The target is a nuclear transport factor 2 family protein from Rhodococcus.

Target sequence: MSDQSGGPDALDPADEAAIFRLYQQYNHTIDRGDAESWASMWAEDGVFEHPARTYRGHEELTAFVRTRAAASRSQPMTDQQHWNSDIRFAKDEKQVAGRCRLLVSARDRESGTAVVVTTGSYSDVVTRVQDRWRFARRSLTVD

Starting minibinder sequence: LKKFLRRLKKRIKTLIDKIKKGAMPMVVFLYILSLIAWTKFKLRELADAAGGGSSAARRRRSARL

Predicted complex (target, then binder):
Amino acid sequence: MSDQSGGPDALDPADEAAIFRLYQQYNHTIDRGDAESWASMWAEDGVFEHPARTYRGHEELTAFVRTRAAASRSQPMTDQQHWNSDIRFAKDEKQVAGRCRLLVSARDRESGTAVVVTTGSYSDVVTRVQDRWRFARRSLTVD
Amino acid sequence: LKKFLRRLKKRIKTLIDKIKKGAMPMVVFLYILSLIAWTKFKLRELADAAGGGSSAARRRRSARL
């Protein structure tokens, strides 16, 4: 049954806003191929459970975005963008559980038309590191 | 249709080459997802281009009723 007596309290609005900005910065940095800024969105030992492979720690996380960015020119479509919706947070002691929907769009190179490439969802754990919110774990499920 | 099939064949060859060269699993995964999306999009474009004439035929049939 639920942990109703010790369950998450309502997340402080300031913390909620800061975590919402973390989700925005994640998308902004990966869409620009800014691997070091993107990796800094994670706790030092952060874990990204991606369908293709799990990435652990800043070194592997940085390599994930660098490899993705380097491969982007050979992809069938261009200009991939990440979009999140239905973003929900629940406080769990000193961490925050997050969930959201993911849509990834790209553009056809010939026509410029935006096309949906992927839909999915994230299940996340967000933690405070030196007064900043960072991803401790992020699990991606692709539909 | 001929142009689409030629481009599709080329992109499948590119995917096979990436796998043969030991491309990282994440790169292969992204390529496959993007190729599927591109293929669906191009087939829809081809269907839309072909479908304009059938709308006129439907109107003529309705007018007789």

All structures and binding outcomes described here were predicted by computation, and none was measured.

## Variant 1: position 37

Ala37→Val made the binder far less likely to bind, by the model. Ala37, on the binder's second helix, had rested against target Val117, and with valine the binder could not be placed reliably. A branched side chain may be too bulky here, and valine also suits helices less well. The starting design remained the running best.

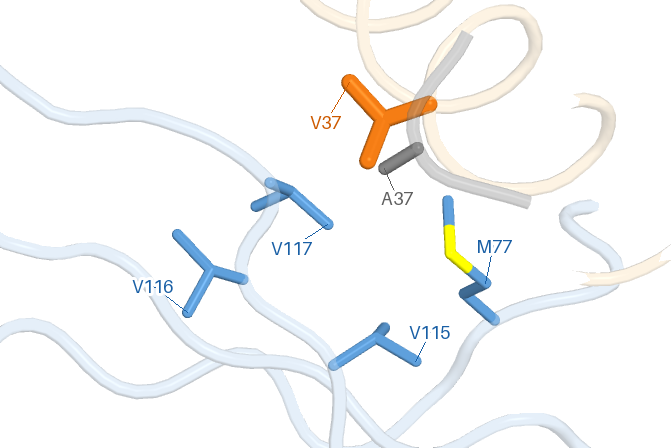
Ala37→Val, with the old side chain in gray, the new one in orange, and target Met77, Val115, Val116 and Val117 in blue. Only one of the repeated predictions is pictured each time, with dashes for its possible hydrogen bonds; the text follows the consensus of the predictions, so the two can differ.

## Variant 2: position 11

Arg11→Phe was predicted to destabilize the complex severely and was dropped. From the binder's first helix, Arg11 had lain against target Pro76 and hydrogen-bonded to its backbone. Phenylalanine cannot make that bond and its rigid ring may fit poorly, but the modelled complex was too uncertain to show a cause.

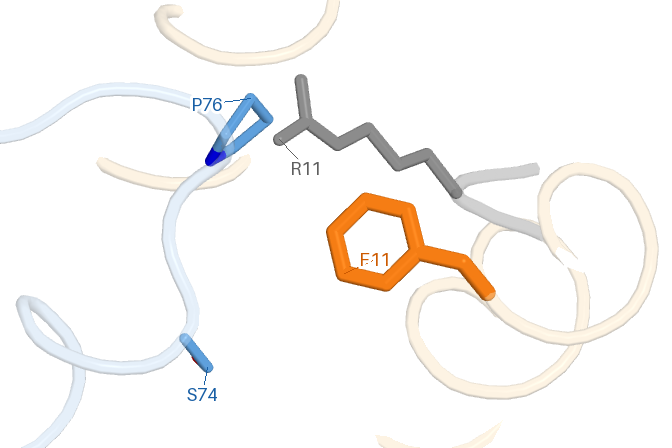
Arg11→Phe, overlaid on the earlier design's pose, near target Ser74 and Pro76.

## Variant 3: positions 29 and 30

With Phe29→Asn + Leu30→Ala, the model found binding far less likely, and neither change was kept. Binder Phe29 had nestled among target His50, Pro51, Ala52 and Val142, while Leu30 leaned on target Arg68. No dependable arrangement emerged for the variant. Both changes removed nonpolar surface, a plausible cost that cannot be assigned to either alone.

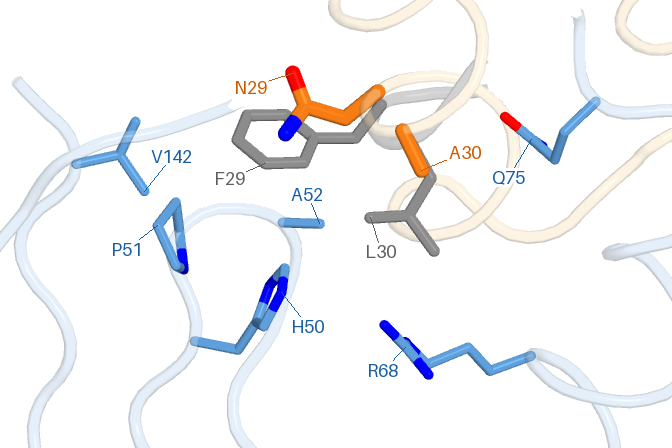
Phe29→Asn + Leu30→Ala, overlaid on the earlier design's pose, with target His50, Pro51, Ala52, Arg68 and Val142.

## Variant 4: positions 7 and 30

Arg7→Gln + Leu30→Asp was predicted to stabilize the complex. At binder position 7, a salt bridge to target Glu110 became a hydrogen bond. Asp30 only grazed target His50, Arg68 and Gln75, and binder Ser34 lost its hydrogen bond to the backbone of target Met77.

These contacts do not explain the gain, though a small polar residue may suit the polar surroundings of position 30 better than leucine. This variant became the running best.

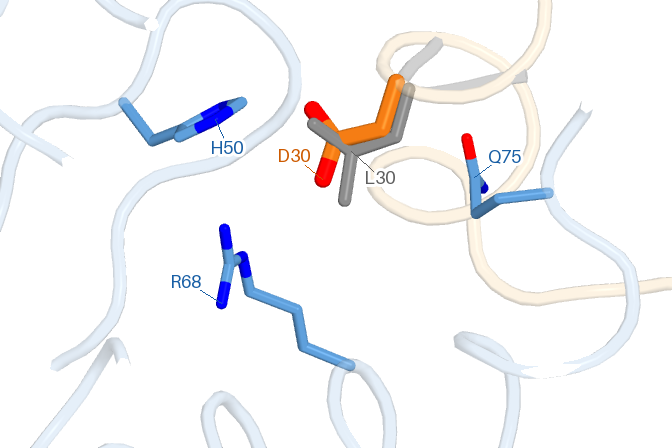
Leu30→Asp beside target His50, Arg68 and Gln75.

## Variant 5: positions 42 and 45

Lys42→Leu + Glu45→Ile sharply lowered the modelled likelihood of binding and was discarded. Binder Lys42 had formed salt bridges with target Asp108 and Glu110, whereas Glu45 hardly reached target Ser111. The variant's position on the target was uncertain. Presenting nonpolar side chains to this acidic patch was probably unfavorable.

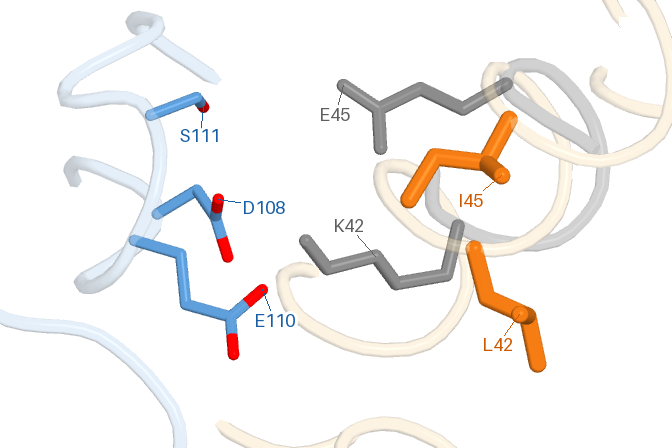
Lys42→Leu + Glu45→Ile, overlaid on the earlier design's pose, with target Asp108, Glu110 and Ser111.

## Variant 6: positions 11, 29 and 31

For Arg11→Pro + Phe29→Leu + Tyr31→Ile, the prediction was a much less stable complex, so the running best stood. Binder Tyr31 had covered target Gln75 and Pro76, Arg11 had also met Pro76, and Phe29 had occupied the patch around target Pro51. The new contacts could not be established. Proline may have disrupted the first helix, and losing the aromatic rings may have loosened the fit.

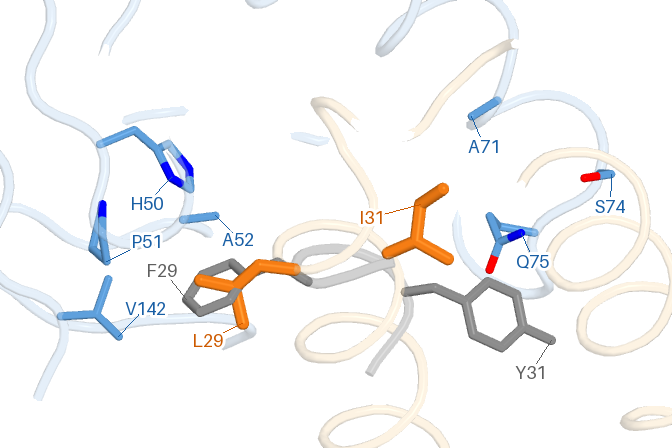
Phe29→Leu + Tyr31→Ile with target His50, Pro51, Ala52, Gln75 and Val142.

## Variant 7: positions 34 and 41

Ser34→Ala + Phe41→Tyr left predicted stability about the same and was not carried forward. Binder Ala34 stayed against target Pro76 but lacked serine's hydrogen bond to Gln75. Binder Tyr41 kept the ring's contacts with target Asp108, Thr113 and Val115 and added hydrogen bonds to Ser111 and Thr113. Binder Trp38, meanwhile, lost its packing against target Pro76. Gains and losses may have cancelled.

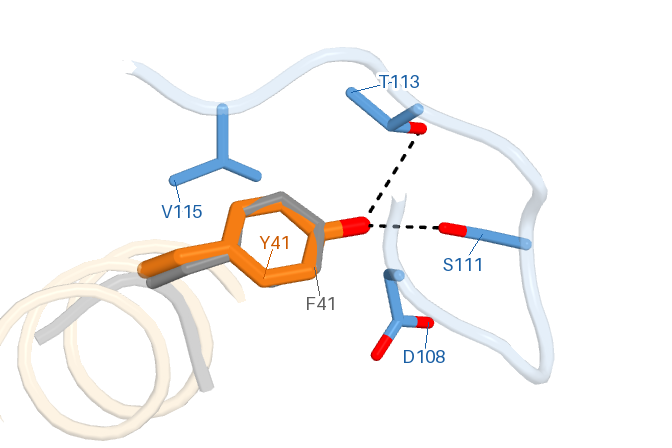
Phe41→Tyr among target Asp108, Ser111, Thr113 and Val115.

## Variant 8: position 35

Leu35→Tyr was far less likely to bind, by the model, and was set aside. Old and new side chains alike only brushed target Pro76, so the contacts leave the large loss unexplained. Light contact did not make this position safe to change.

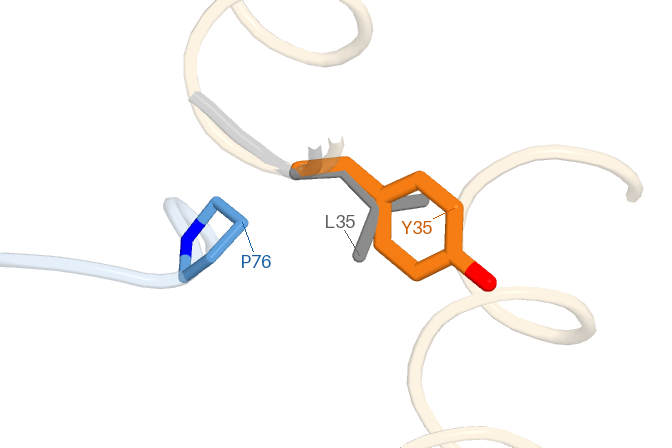
Leu35→Tyr near target Pro76.

## Variant 9: position 26

Met26→Phe made little difference to the predicted chance of binding. Binder Met26 had sat against target Phe64 and Arg68, and the ring reached Tyr55 and Thr67 as well. Binder Ser34 also gained a hydrogen bond to target Gln80. The site apparently accepted either large nonpolar residue without rewarding the extra contact, and methionine stayed.

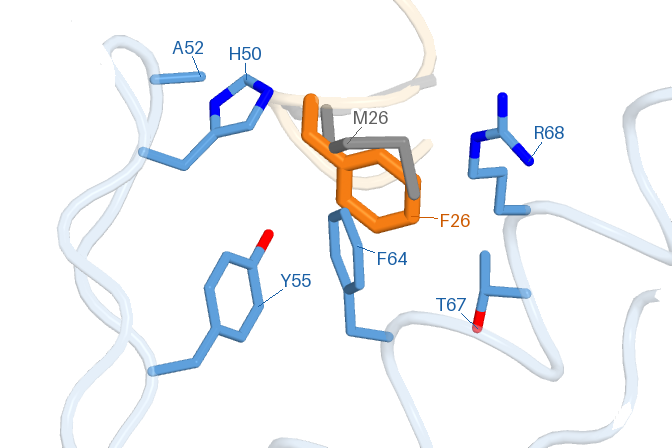
Met26→Phe with target Tyr55, Phe64, Thr67 and Arg68.

## Variant 10: positions 33, 41 and 42

Leu33→Thr + Phe41→His + Lys42→Gln was predicted to destabilize the complex and was not kept. Binder residue 33 shifted from target Thr118 to Val117, His41 retained phenylalanine's partners, and binder Ser34 gained a hydrogen bond to target Gln80. Binder Gln42 offered a hydrogen bond to target Asp108 in place of lysine's salt bridges. Reduced nonpolar packing, the lost charge or both could have been responsible.

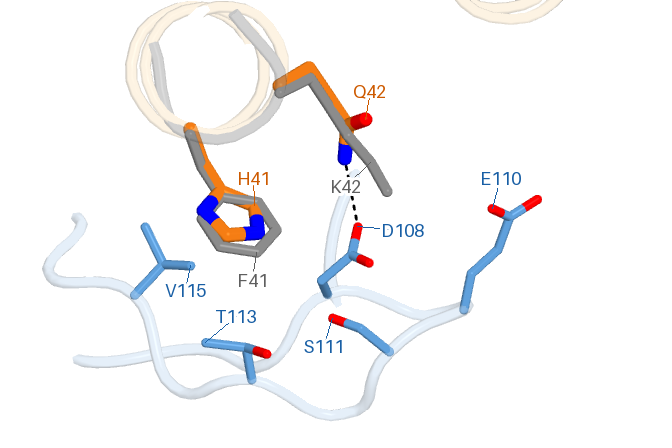
Phe41→His + Lys42→Gln with target Asp108, Glu110, Thr113 and Val115.

## Variant 11: position 24

Met24→Asp made binding more likely, by the model. This residue, in the loop between the binder's first and second helices, kept its contact with target Thr67 and gained a salt bridge to target Arg53. Since the change came alone, the benefit belongs to it, probably through that charge pairing. Asp24 joined the running best.

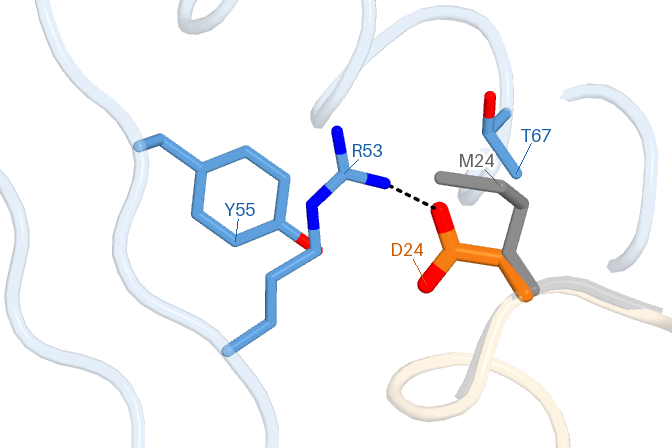
Met24→Asp beside target Arg53, Tyr55 and Thr67.

## Variant 12: positions 11, 31 and 34

Arg11→His + Tyr31→Phe + Ser34→Leu gave a more stable predicted complex and became the running best. Binder His11 remained against target Pro76, giving up the backbone hydrogen bond but also removing a positive charge near target Arg109. Binder Phe31 covered target Gln75 and Pro76 as tyrosine had. Binder Leu34 exchanged a hydrogen bond to target Gln75 for packing against Gln75, Pro76, Gln80 and Val117.

Fuller packing and reduced repulsion are both plausible reasons, although no change was tested separately.

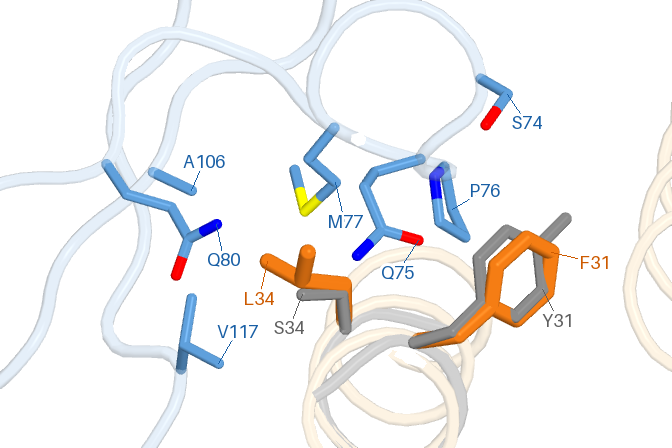
Tyr31→Phe + Ser34→Leu with target Gln75, Pro76, Gln80 and Val117.

## Variant 13: position 30

After Asp30→Ser, the model rated binding about equally likely. In the running best, binder Asp30 by now formed a salt bridge with target Arg68, whereas serine hydrogen-bonded to target Gln75. The negative charge therefore seemed dispensable when another polar contact replaced it. Aspartate was retained.

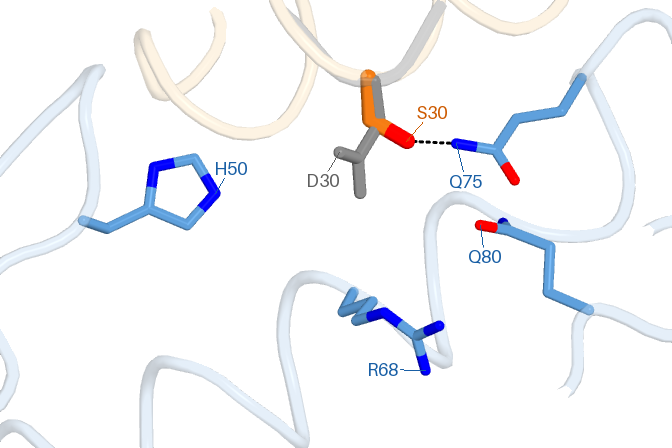
Asp30→Ser among target His50, Arg68, Gln75 and Gln80.

## Variant 14: position 31

Phe31→Arg destabilized the modelled complex, so phenylalanine stayed. Arginine still lay against target Gln75 and Pro76 and added a hydrogen bond to the backbone of Ser74, while binder Asp24 lost one it had been making to target Tyr55. An aromatic ring probably matches the proline surface better than a flexible, charged chain does.

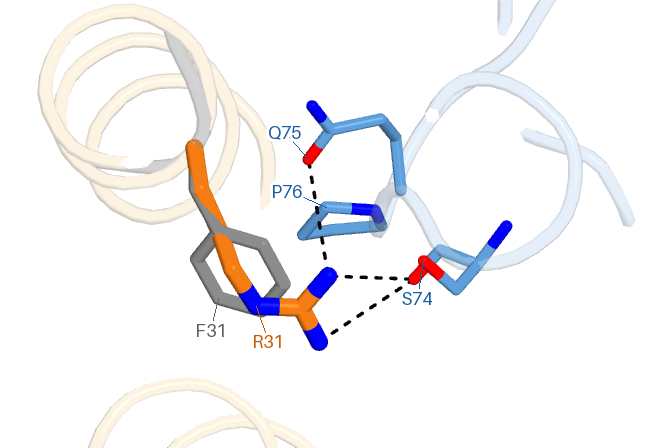
Phe31→Arg against target Ser74, Gln75 and Pro76.

## Variant 15: positions 7, 34 and 42

Gln7→His + Leu34→Asp + Lys42→His was predicted to be roughly neutral and was not adopted. Binder His7 only skimmed target Glu110, and His42 replaced lysine's salt bridges with a hydrogen bond to target Asp108. Binder Asp34 fitted against target Gln75, Pro76 and Met77 and hydrogen-bonded to the Met77 backbone.

Elsewhere, binder Asp30 traded its salt bridge with target Arg68 for a backbone hydrogen bond to Gln75, and binder Glu45 no longer sat near the like-charged target Asp108. The new bonds and eased repulsion may have offset the losses.

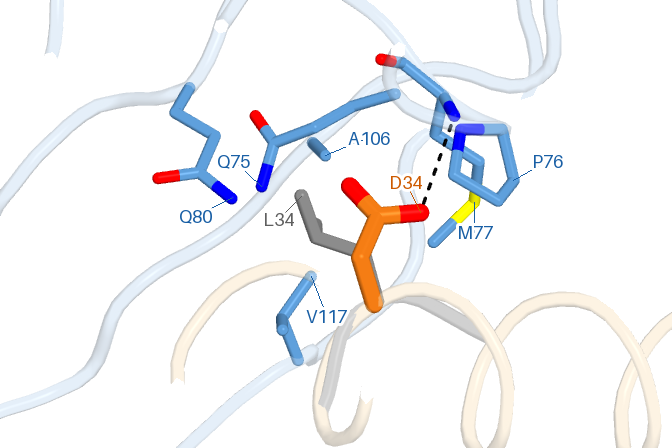
Leu34→Asp with target Gln75, Pro76, Met77, Gln80 and Val117.

## Variant 16: positions 27 and 37

Val27→Thr + Ala37→Glu was predicted to destabilize the complex greatly and was rejected. Binder Thr27 kept only a faint touch on target Ala71, where valine had packed. Binder Glu37 still met target Val117, but binder Met26 and Leu33 lost their packing against target Arg68 and Thr118, respectively. A larger, charged residue may have pushed the helix off this nonpolar surface, in keeping with the valine result at position 37, though Thr27 may also have contributed.

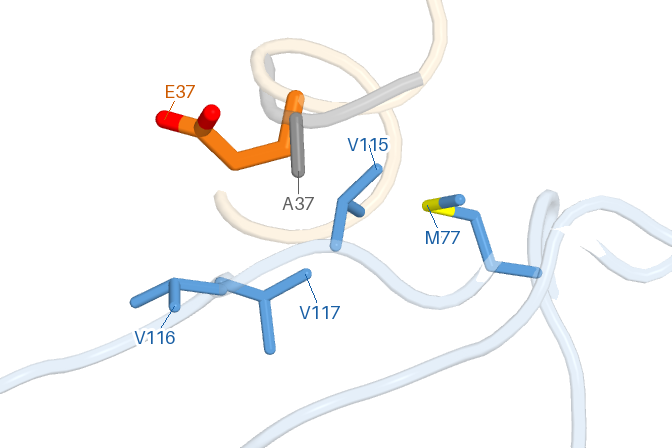
Ala37→Glu facing target Met77, Val115, Val116 and Val117.

## The final design and what the target favors

The best design overall was variant 12, carrying Arg7→Gln + Arg11→His + Met24→Asp + Leu30→Asp + Tyr31→Phe + Ser34→Leu. By the model, it was far more likely to bind than the start, and its interface was predicted with confidence.

Final sequence: LKKFLRQLKKHIKTLIDKIKKGADPMVVFDFILLLIAWTKFKLRELADAAGGGSSAARRRRSARL

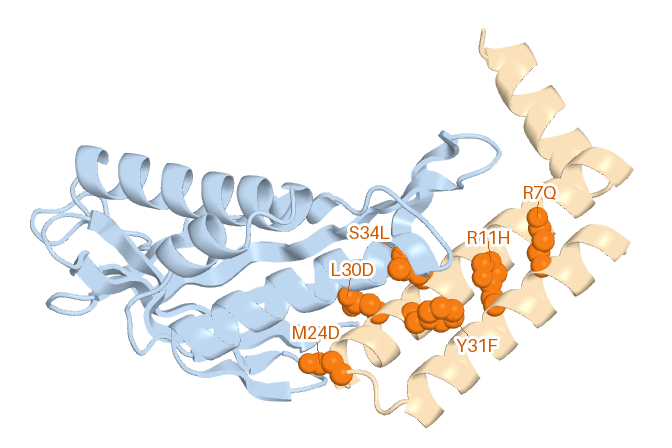
The whole final complex, with the target in pale blue, the binder in pale orange and the side chains that differ from the start as orange spheres.

The predictions favored a largely nonpolar face on the binder's second helix. Methionine or phenylalanine at position 26 met target Phe64, and binder Phe29 occupied the patch around target Pro51. Binder Phe31, Leu34 and Trp38 gathered around target Pro76, while an aromatic ring at position 41 lay against target Thr113 and Val115. Trp38 was never varied, and positions 29, 34 and 41 changed only alongside others, so their preferences are less certain. Position 34 even tolerated aspartate in one combination.

Around that face, the predictions favored polar binder residues: most clearly Asp24 opposite target Arg53, along with aspartate or serine at position 30. Gln7 and His11 arrived in favorable combinations, and Lys42 complemented target Asp108 and Glu110, although histidine served there in one variant.

The model disfavored anything tried that was larger than alanine at binder position 37, as well as phenylalanine at 11, arginine at 31 and tyrosine at 35. Combinations that removed the Phe29 ring or made positions 42 and 45 nonpolar also fared poorly, and added contacts alone did not ensure better predicted binding.